# Designing a nanobody against a DUF433 domain-containing protein

The nanobody covers a surface of helices and connecting loops on its target, a DUF433 domain-containing protein. A hydrophobic patch lies beside a histidine and a glycine-containing turn, with glutamates nearby. All structures here are computed, and each call on whether a mutation strengthens, weakens or maintains binding comes from calculation rather than measurement.

Target sequence: MARRSCYAEAVEETMTDQSLLERITAQAEIMDGKPVVRGTRLTVPFLLGLLAHGATVDEILEEYEGLTREDIQACLLFASRSLEQTSFLPSVREAI

Starting nanobody: QVQLQESGGGLVQAGGSLRLSCAASGSTSKILRMGWYRQAPGKLRELVAAIPSKGNTNYADSVKGRFTISRDNAKNTVYLQMNSLKAEDTAVYYCNAVVVEDLEFVNYWGQGTQVTVSS

Backbone model:
Amino acid sequence: MARRSCYAEAVEETMTDQSLLERITAQAEIMDGKPVVRGTRLTVPFLLGLLAHGATVDEILEEYEGLTREDIQACLLFASRSLEQTSFLPSVREAI
Amino acid sequence: QVQLQESGGGLVQAGGSLRLSCAASGSTSKILRMGWYRQAPGKLRELVAAIPSKGNTNYADSVKGRFTISRDNAKNTVYLQMNSLKAEDTAVYYCNAVVVEDLEFVNYWGQGTQVTVSS
């Protein structure tokens, strides 16, 4: 019984992550290939920069018509996954 | 473009108070946050306090409990109330605004106002 609730949450999170990441695209002709929210020129770094400068999600959604809360969540998840693939340890190239 | 005008600086005895004002004009609808920085001679400019359009204020550790930042949105003016001033607070205080222009972040600065705390 208890594991059913934990299992359901884990499965839903995994499927939610996949659907969120699908909201982010990168095409060479759009913002120099920077990751953007699908169908927009709004880059992941820009939207996260708004949050970093103190904008609330509600303010962002009001300013940029067509964005959803899921688009902002997608930006956060994309950045998180990108950091997992990037080493924070000094690279061997920098040491050479 | 955004223009920032500071006022309220001056000479004050240690333990005293001052209130700085920064009026923003021009294209103010795109301002994300405003704040105060200070620079003493020979030192780097440092953050003192910041206030976003919404959300929480932020303070440097050295001024927490003594300084208060506030905003009057109708006047596009930000204030810094500085209490319990110390000699180490002596600096030029600069108003700053972070503005969104063309989907990028641009910093605007005032000309600065001198605060001198005498012992």

Numbering is sequential along each chain, with no antibody scheme. At the start, the binder's CDR3 residues Val100, Leu103 and Phe105 gather around target Phe46. Binder Leu32, Arg33, Val98 and Phe105 surround target His53, and Lys30 in CDR1 forms a salt bridge with target Glu63. In CDR2, Pro52 rests on target Gly54 and Lys54 on target Glu59.

Each step mutates the best design so far, called the reference, and is compared with it.

## 1. P52N + K54T + V100F

P52N + K54T + V100F ranks far lower than the start. The variant cannot be placed reliably on the target, so its contacts are unknown. Phenylalanine may be too bulky for the valine's place beside target Phe46, but both CDR2 mutations also alter contacting residues.

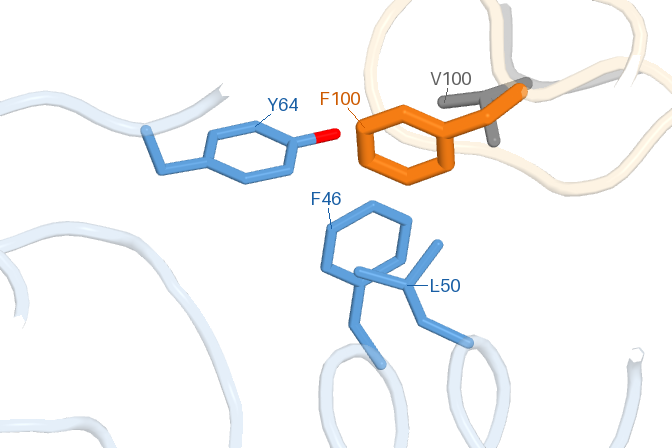
V100F laid onto the reference pose near target Phe46, Leu50 and Tyr64, with the old side chain gray, the new one orange and target residues blue. Throughout, dashed lines are the polar contacts of just the one model drawn; the discussion ignores those that don't recur across predictions.

## 2. L32F + P52R + K54R + F105V

Predicted affinity decreases with L32F + P52R + K54R + F105V, and the pose is uncertain. Binder Phe105 spans target Phe46, Gly49, Leu50 and His53, a stretch that valine is probably too small to cover. The larger side chains introduced elsewhere could add crowding.

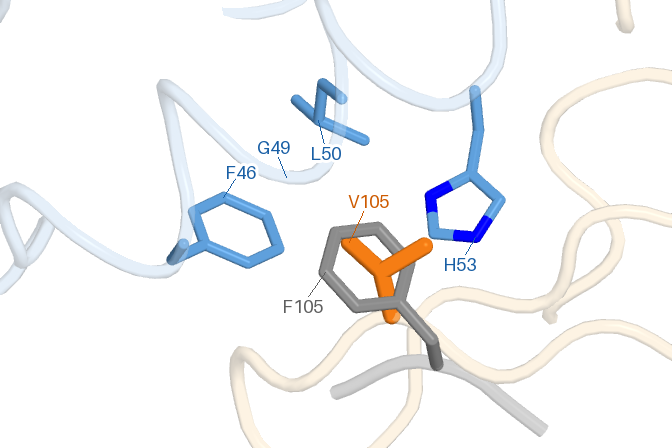
F105V beside target Phe46, Gly49, Leu50 and His53.

## 3. K54T + V100P + L103F + F105H

K54T + V100P + L103F + F105H comes out far behind in the prediction. All the binder residues around target Phe46 change together, and no dependable complex emerges. Histidine keeps a ring at binder position 105, but its polarity may suit this hydrophobic patch poorly.

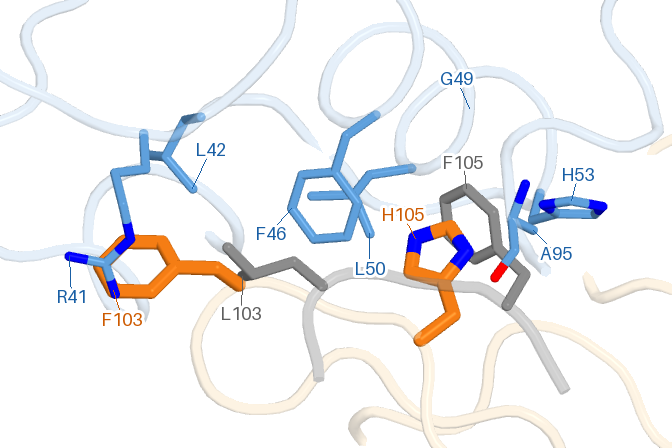
F105H and L103F near target Leu42, Phe46, Leu50 and His53.

## 4. K30R + K54N + V100P + N107D

With K30R + K54N + V100P + N107D, predicted affinity increases, and this variant becomes the reference. Binder Asn54 trades the lysine's packing against target Glu59 for a backbone hydrogen bond with target Gly54. Binder Pro100 reaches target Leu50 as well as Phe46, and its ring may stiffen CDR3.

These gains plausibly outweigh the loosening of binder Arg30 from target Glu63, Arg33 from target His53 and Leu103 from target Leu42. Binder position 107 makes no lasting contact before or after. No single mutation can be given the credit.

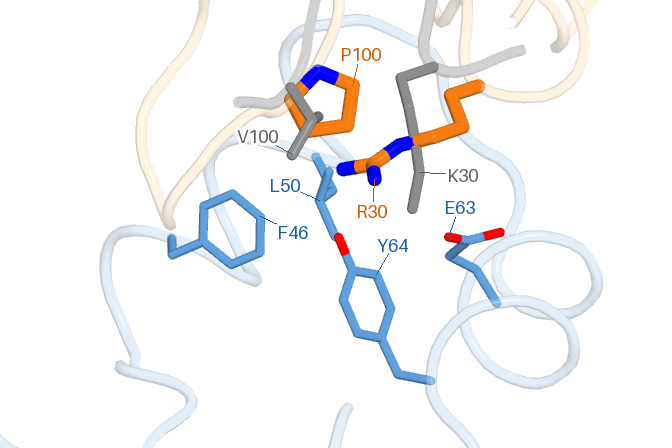
V100P and K30R with target Phe46, Leu50, Glu63 and Tyr64.

## 5. N54D + V98T + P100L + F105L

The modelled interaction gets much weaker with N54D + V98T + P100L + F105L. There is no trustworthy pose to explain it. Binder Asp54 might be repelled by target Glu59, while the other mutations reshape the nonpolar cover over target Phe46, Leu50 and His53.

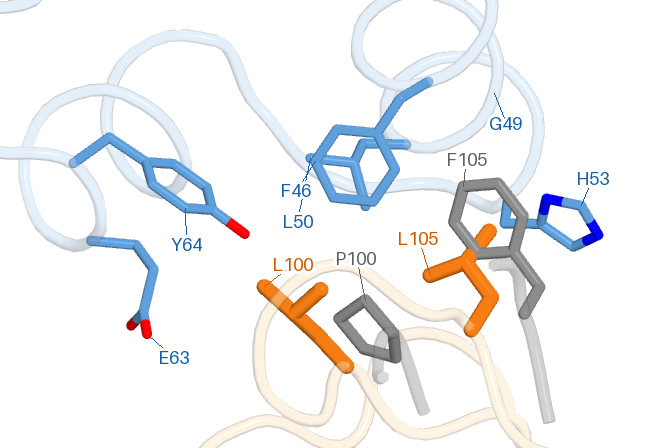
F105L and P100L near target Phe46, Gly49, Leu50 and His53.

## 6. S53L

S53L alone ranks lower. Binder Ser53 hydrogen-bonds to target Glu59, whereas leucine has no hydroxyl and only grazes it. Binder Asn54 also loses its backbone bond with target Gly54, and Pro100 leaves target Leu50. In this setting, leucine seems to give up polar contacts with nothing in return.

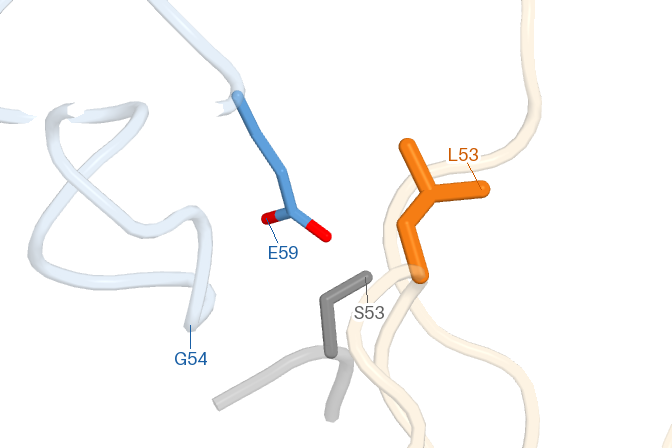
S53L beside target Gly54 and Glu59.

## 7. R33T + S53L + L103V

R33T + S53L + L103V comes out ahead in the prediction and is carried forward. Binder Thr33 hydrogen-bonds to target His53, which the long arginine only brushed. Binder Val103 adds target Leu42 to its contacts with Met31 and Phe46, and neighbouring Asp102 gains a salt bridge with target Arg41.

Binder Leu53 again gives up the bond to target Glu59, but now makes a backbone bond with target His53 and lies against target Gly54 and Ala55. Binder Pro52 shifts from target Gly54 to His53, Leu32 leaves target Leu50, and Asn54 loses its backbone bond. The contrast with step 6 suggests that leucine's effect depends on its surroundings, or that the other mutations outweigh its cost.

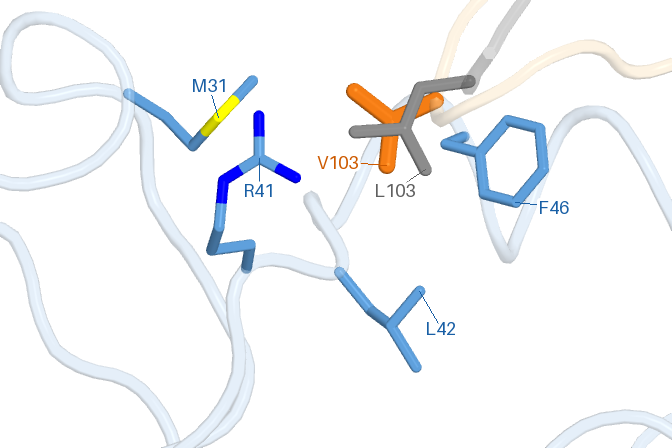
L103V among target Met31, Arg41, Leu42 and Phe46.

## 8. R30A + L53D + N54H + F105N

Predicted affinity decreases sharply with R30A + L53D + N54H + F105N, and the binder's placement is unresolved. Small, polar asparagine is a doubtful substitute for the ring lying on target Phe46 and Leu50. Alanine also cannot keep binder Arg30's salt bridge, and the aspartate brings negative charge toward an acidic region.

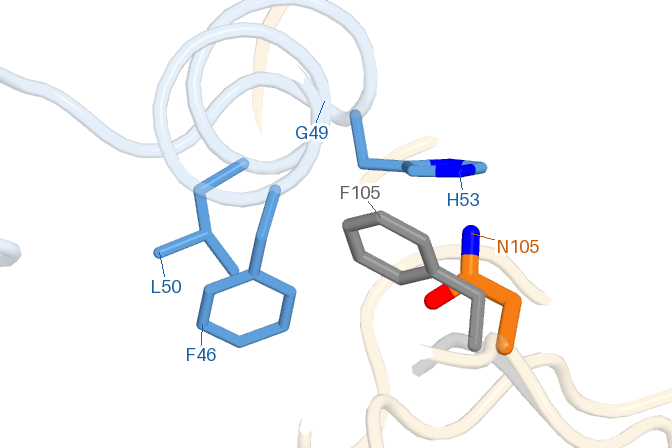
F105N laid onto the reference pose at target Phe46, Gly49, Leu50 and His53.

## 9. V106T

V106T leaves predicted affinity about the same, so the reference keeps valine. Neither side chain has a persistent contact with the target, which probably explains why the added hydroxyl is tolerated.

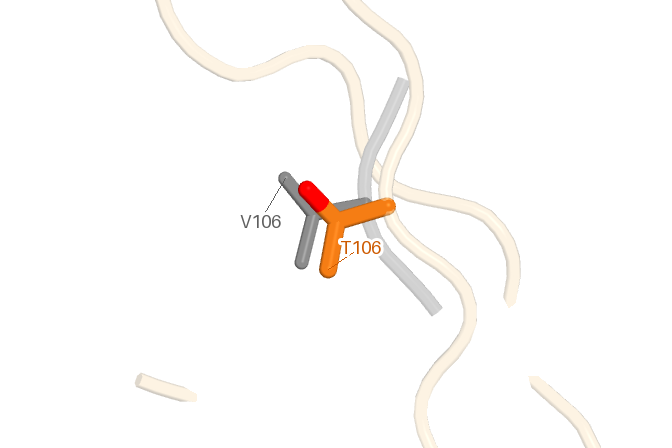
V106T, with no target residue close enough to draw.

## 10. T33G + L53S + F105L + V106T

T33G + L53S + F105L + V106T ranks far lower and yields no reliable pose. Glycine removes the binder side chain that hydrogen-bonds to target His53, and leucine lacks the flat face of binder Phe105. Since V106T is neutral alone, the cause more likely lies among the other three mutations.

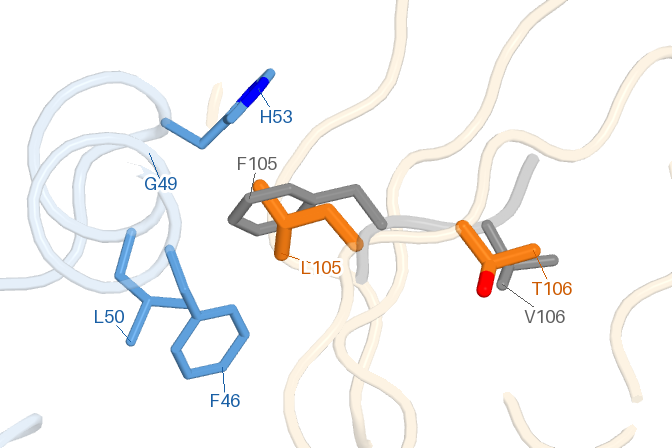
F105L and V106T, shown with target Phe46, Gly49, Leu50 and His53.

## 11. L32V + T33S + F105R

L32V + T33S + F105R makes the modelled interaction much weaker. All three original residues touch target His53, and where their replacements sit is unclear. Shortening the CDR1 side chains may loosen that enclosure, while arginine would put a charge on the hydrophobic patch.

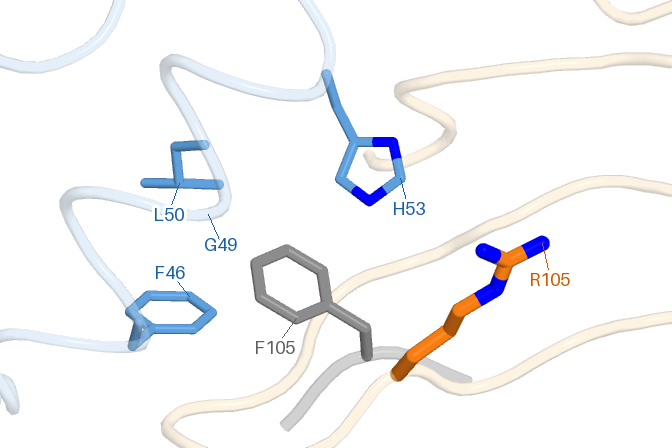
F105R laid onto the reference pose at target Phe46, Gly49, Leu50 and His53.

## 12. R30H + L32I + F105H

The prediction puts R30H + L32I + F105H far behind, without settling on a complex. As in step 3, histidine may be too polar for binder position 105. Isoleucine also branches closer to the backbone than binder Leu32, which could spoil the fit against target His53.

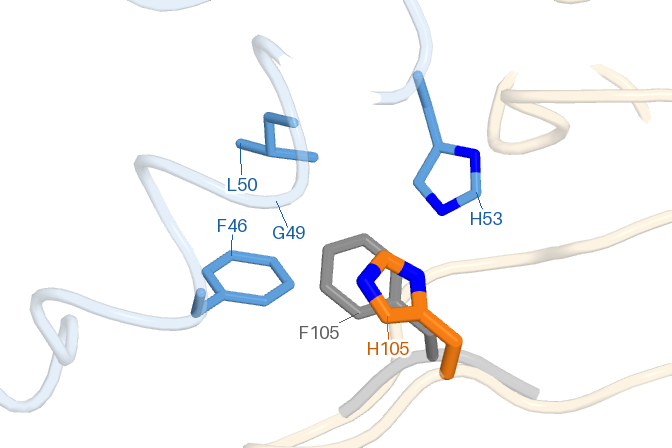
F105H laid onto the reference pose at target Phe46, Gly49, Leu50 and His53.

## 13. T57P

T57P ranks higher and becomes the reference. Neither residue makes steady contact with the target, so the effect appears indirect. Binder Asn54 exchanges simple packing for hydrogen bonds to the backbone of target Gly54 and to target Glu59. Meanwhile, binder Pro52 eases off target His53, and Leu53 off target Ala55. Proline restricts the backbone and may hold CDR2 in a shape that suits the new bonds.

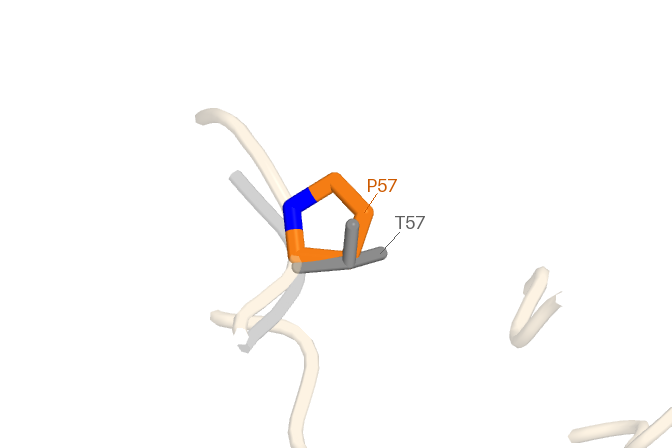
T57P, with no target residue near enough to be shown.

## 14. P52A + N54T + D102I

P52A + N54T + D102I brings a large decrease in predicted affinity. The new contacts cannot be read with confidence. Isoleucine cannot replace binder Asp102's salt bridge with target Arg41, and threonine lacks the amide of binder Asn54, so lost polar contacts are a plausible cause. Removing the proline may also relax CDR2.

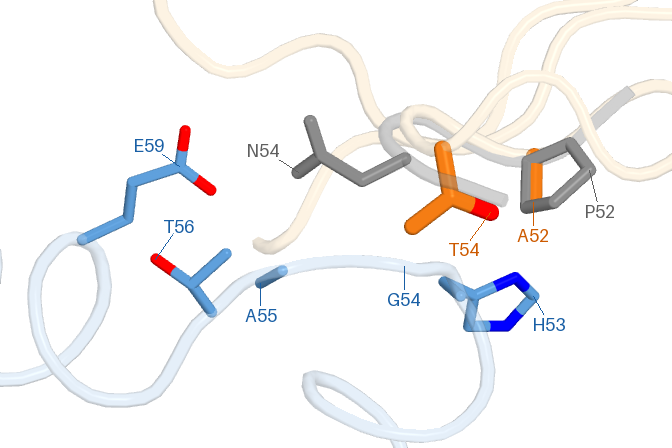
N54T and P52A near target His53, Gly54 and Glu59.

## 15. L53H + N54Q + F105L

The modelled interaction gets weaker with L53H + N54Q + F105L. The binder's new histidine keeps the backbone bond with target His53 and adds a hydrogen bond to target Glu59. However, binder Gln54, one methylene longer than asparagine, loses that position's hydrogen bonds and only skims the turn.

Binder Leu105 covers target Phe46 and Gly49 but falls short of Leu50 and His53. Binder Leu32 regains target Leu50, Val103 swaps target Phe46 for Arg41, and Arg30 loses a hydrogen bond to target Tyr64. The losses at binder positions 54 and 105 probably dominate.

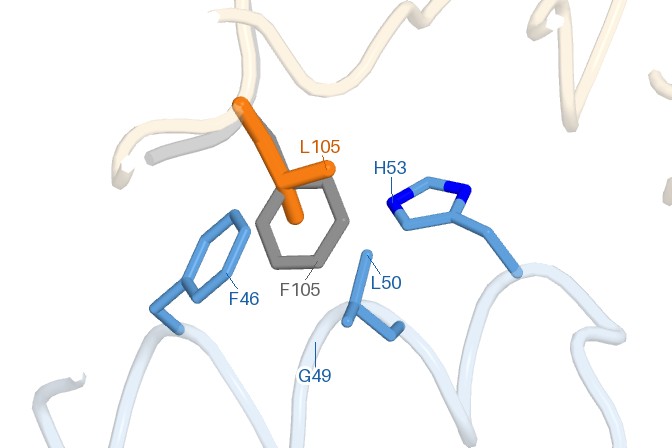
F105L at target Phe46, Gly49, Leu50 and His53, with the reference binder laid onto the new pose.

## 16. L32V + P52G + V98A

L32V + P52G + V98A comes out far behind in the prediction. Each mutation trims a side chain near target His53: binder Val32 still rests on it, but Gly52 and Ala98 hardly reach it. Binder Asn54 loses its bonds to target Gly54, and Arg30 its bond to target Tyr64. New packing on target Met31, Gly54 and Ala55 apparently cannot offset a looser pocket and a more flexible CDR2.

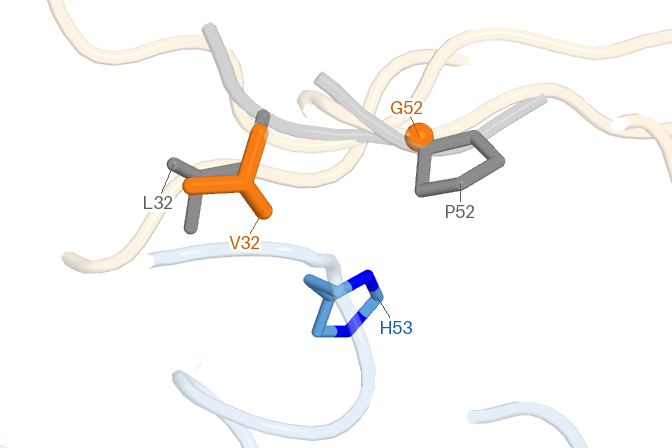
L32V and P52G around target His53, with the reference binder laid onto the new pose.

## 17. L32P

L32P by itself ranks far lower. Proline still touches target His53, so that contact does not explain the drop. Elsewhere, binder Arg30 loses its bonds to target Glu63 and Tyr64, and Leu53 lifts off target Gly54. Proline's constrained backbone and missing amide hydrogen may distort CDR1 and disturb its neighbours.

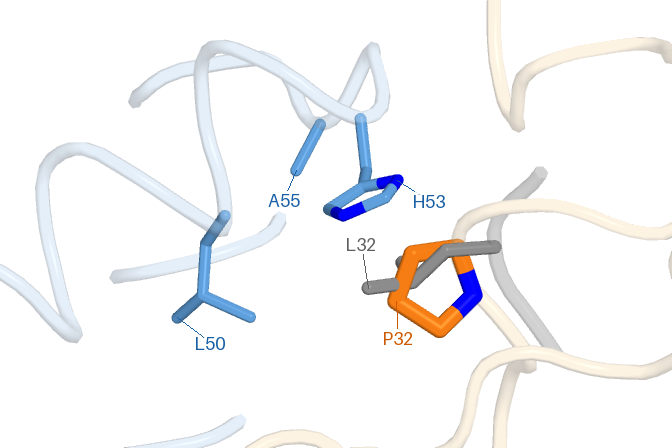
L32P near target Leu50, His53 and Ala55.

## 18. R30N

R30N ranks about level with the reference and is not adopted. Binder Arg30 has a salt bridge with target Glu63 and a hydrogen bond to target Tyr64, while the shorter asparagine only brushes the glutamate. These bonds seem to add little, perhaps because water competes for them. Their loss is therefore unlikely to explain step 17.

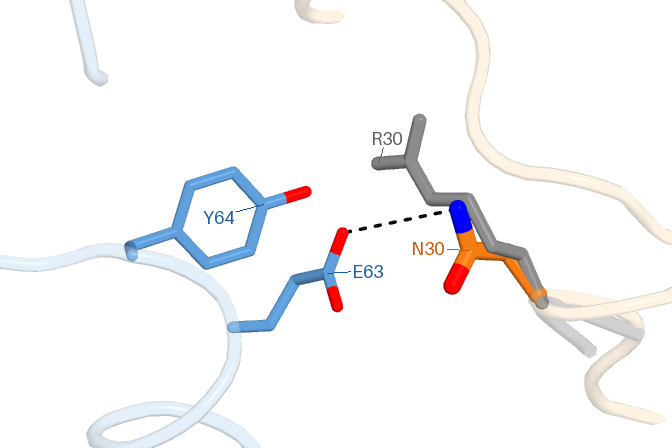
R30N beside target Glu63 and Tyr64.

## 19. L32T + N54Q + D102E + V103W

Predicted affinity decreases steeply with L32T + N54Q + D102E + V103W, and no convincing pose is found. Tryptophan may overfill the valine's place against target Leu42 and Phe46. Binder Gln54 and Glu102 keep their functional groups on longer arms, which could misalign them, and Thr32 adds polarity beside target His53.

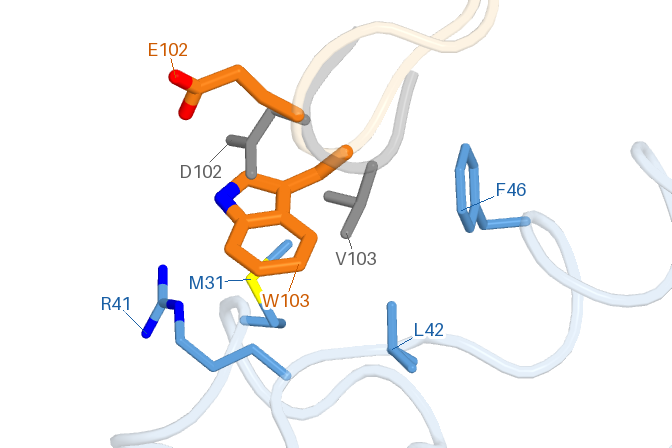
V103W and D102E near target Met31, Arg41, Leu42 and Phe46.

## The final design

The best design is the reference from step 13, which ranks far higher than the start. It carries K30R + R33T + S53L + K54N + T57P + V100P + L103V + N107D.

Final sequence: QVQLQESGGGLVQAGGSLRLSCAASGSTSRILTMGWYRQAPGKLRELVAAIPLNGNPNYADSVKGRFTISRDNAKNTVYLQMNSLKAEDTAVYYCNAVVPEDVEFVDYWGQGTQVTVSS

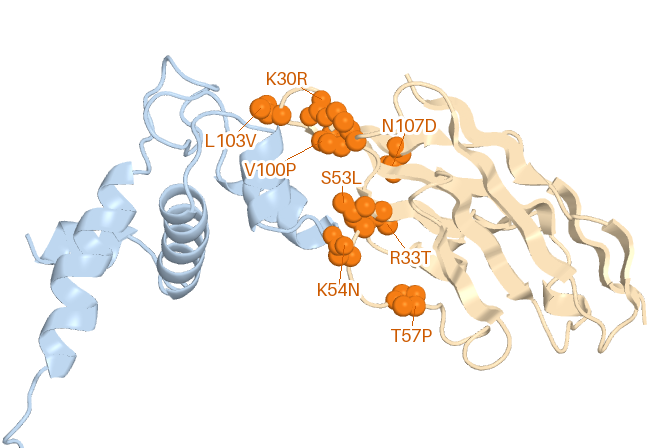
The final complex, with the target pale blue, the binder pale orange and side chains that differ from the start as orange spheres.

## What this target wants from a binder

The predictions favor a close nonpolar cover over target Leu42, Phe46 and Leu50, supplied by binder Phe105 and the compact Pro100 and Val103. Every variant replacing Phe105 falls behind, although none changes it alone. Around target His53, they favor the binder's aliphatic Leu32 and Val98, with Thr33 as a short hydrogen-bonding partner.

At the target's turn, the favored CDR2 pairs backbone to backbone through Leu53 and Asn54, whose amide also reaches target Glu59. Binder Pro57 improves the prediction without steady contact of its own. Among charged binder residues, Asp102 suits target Arg41 but is not tested in isolation, while Arg30 can give way to asparagine at little predicted cost.

The predictions argue most directly against proline at binder position 32. Evidence from combined mutations also disfavors small or polar residues at 105, bulky aromatics at 103, replacing Asn54, and trimming the side chains that enclose target His53.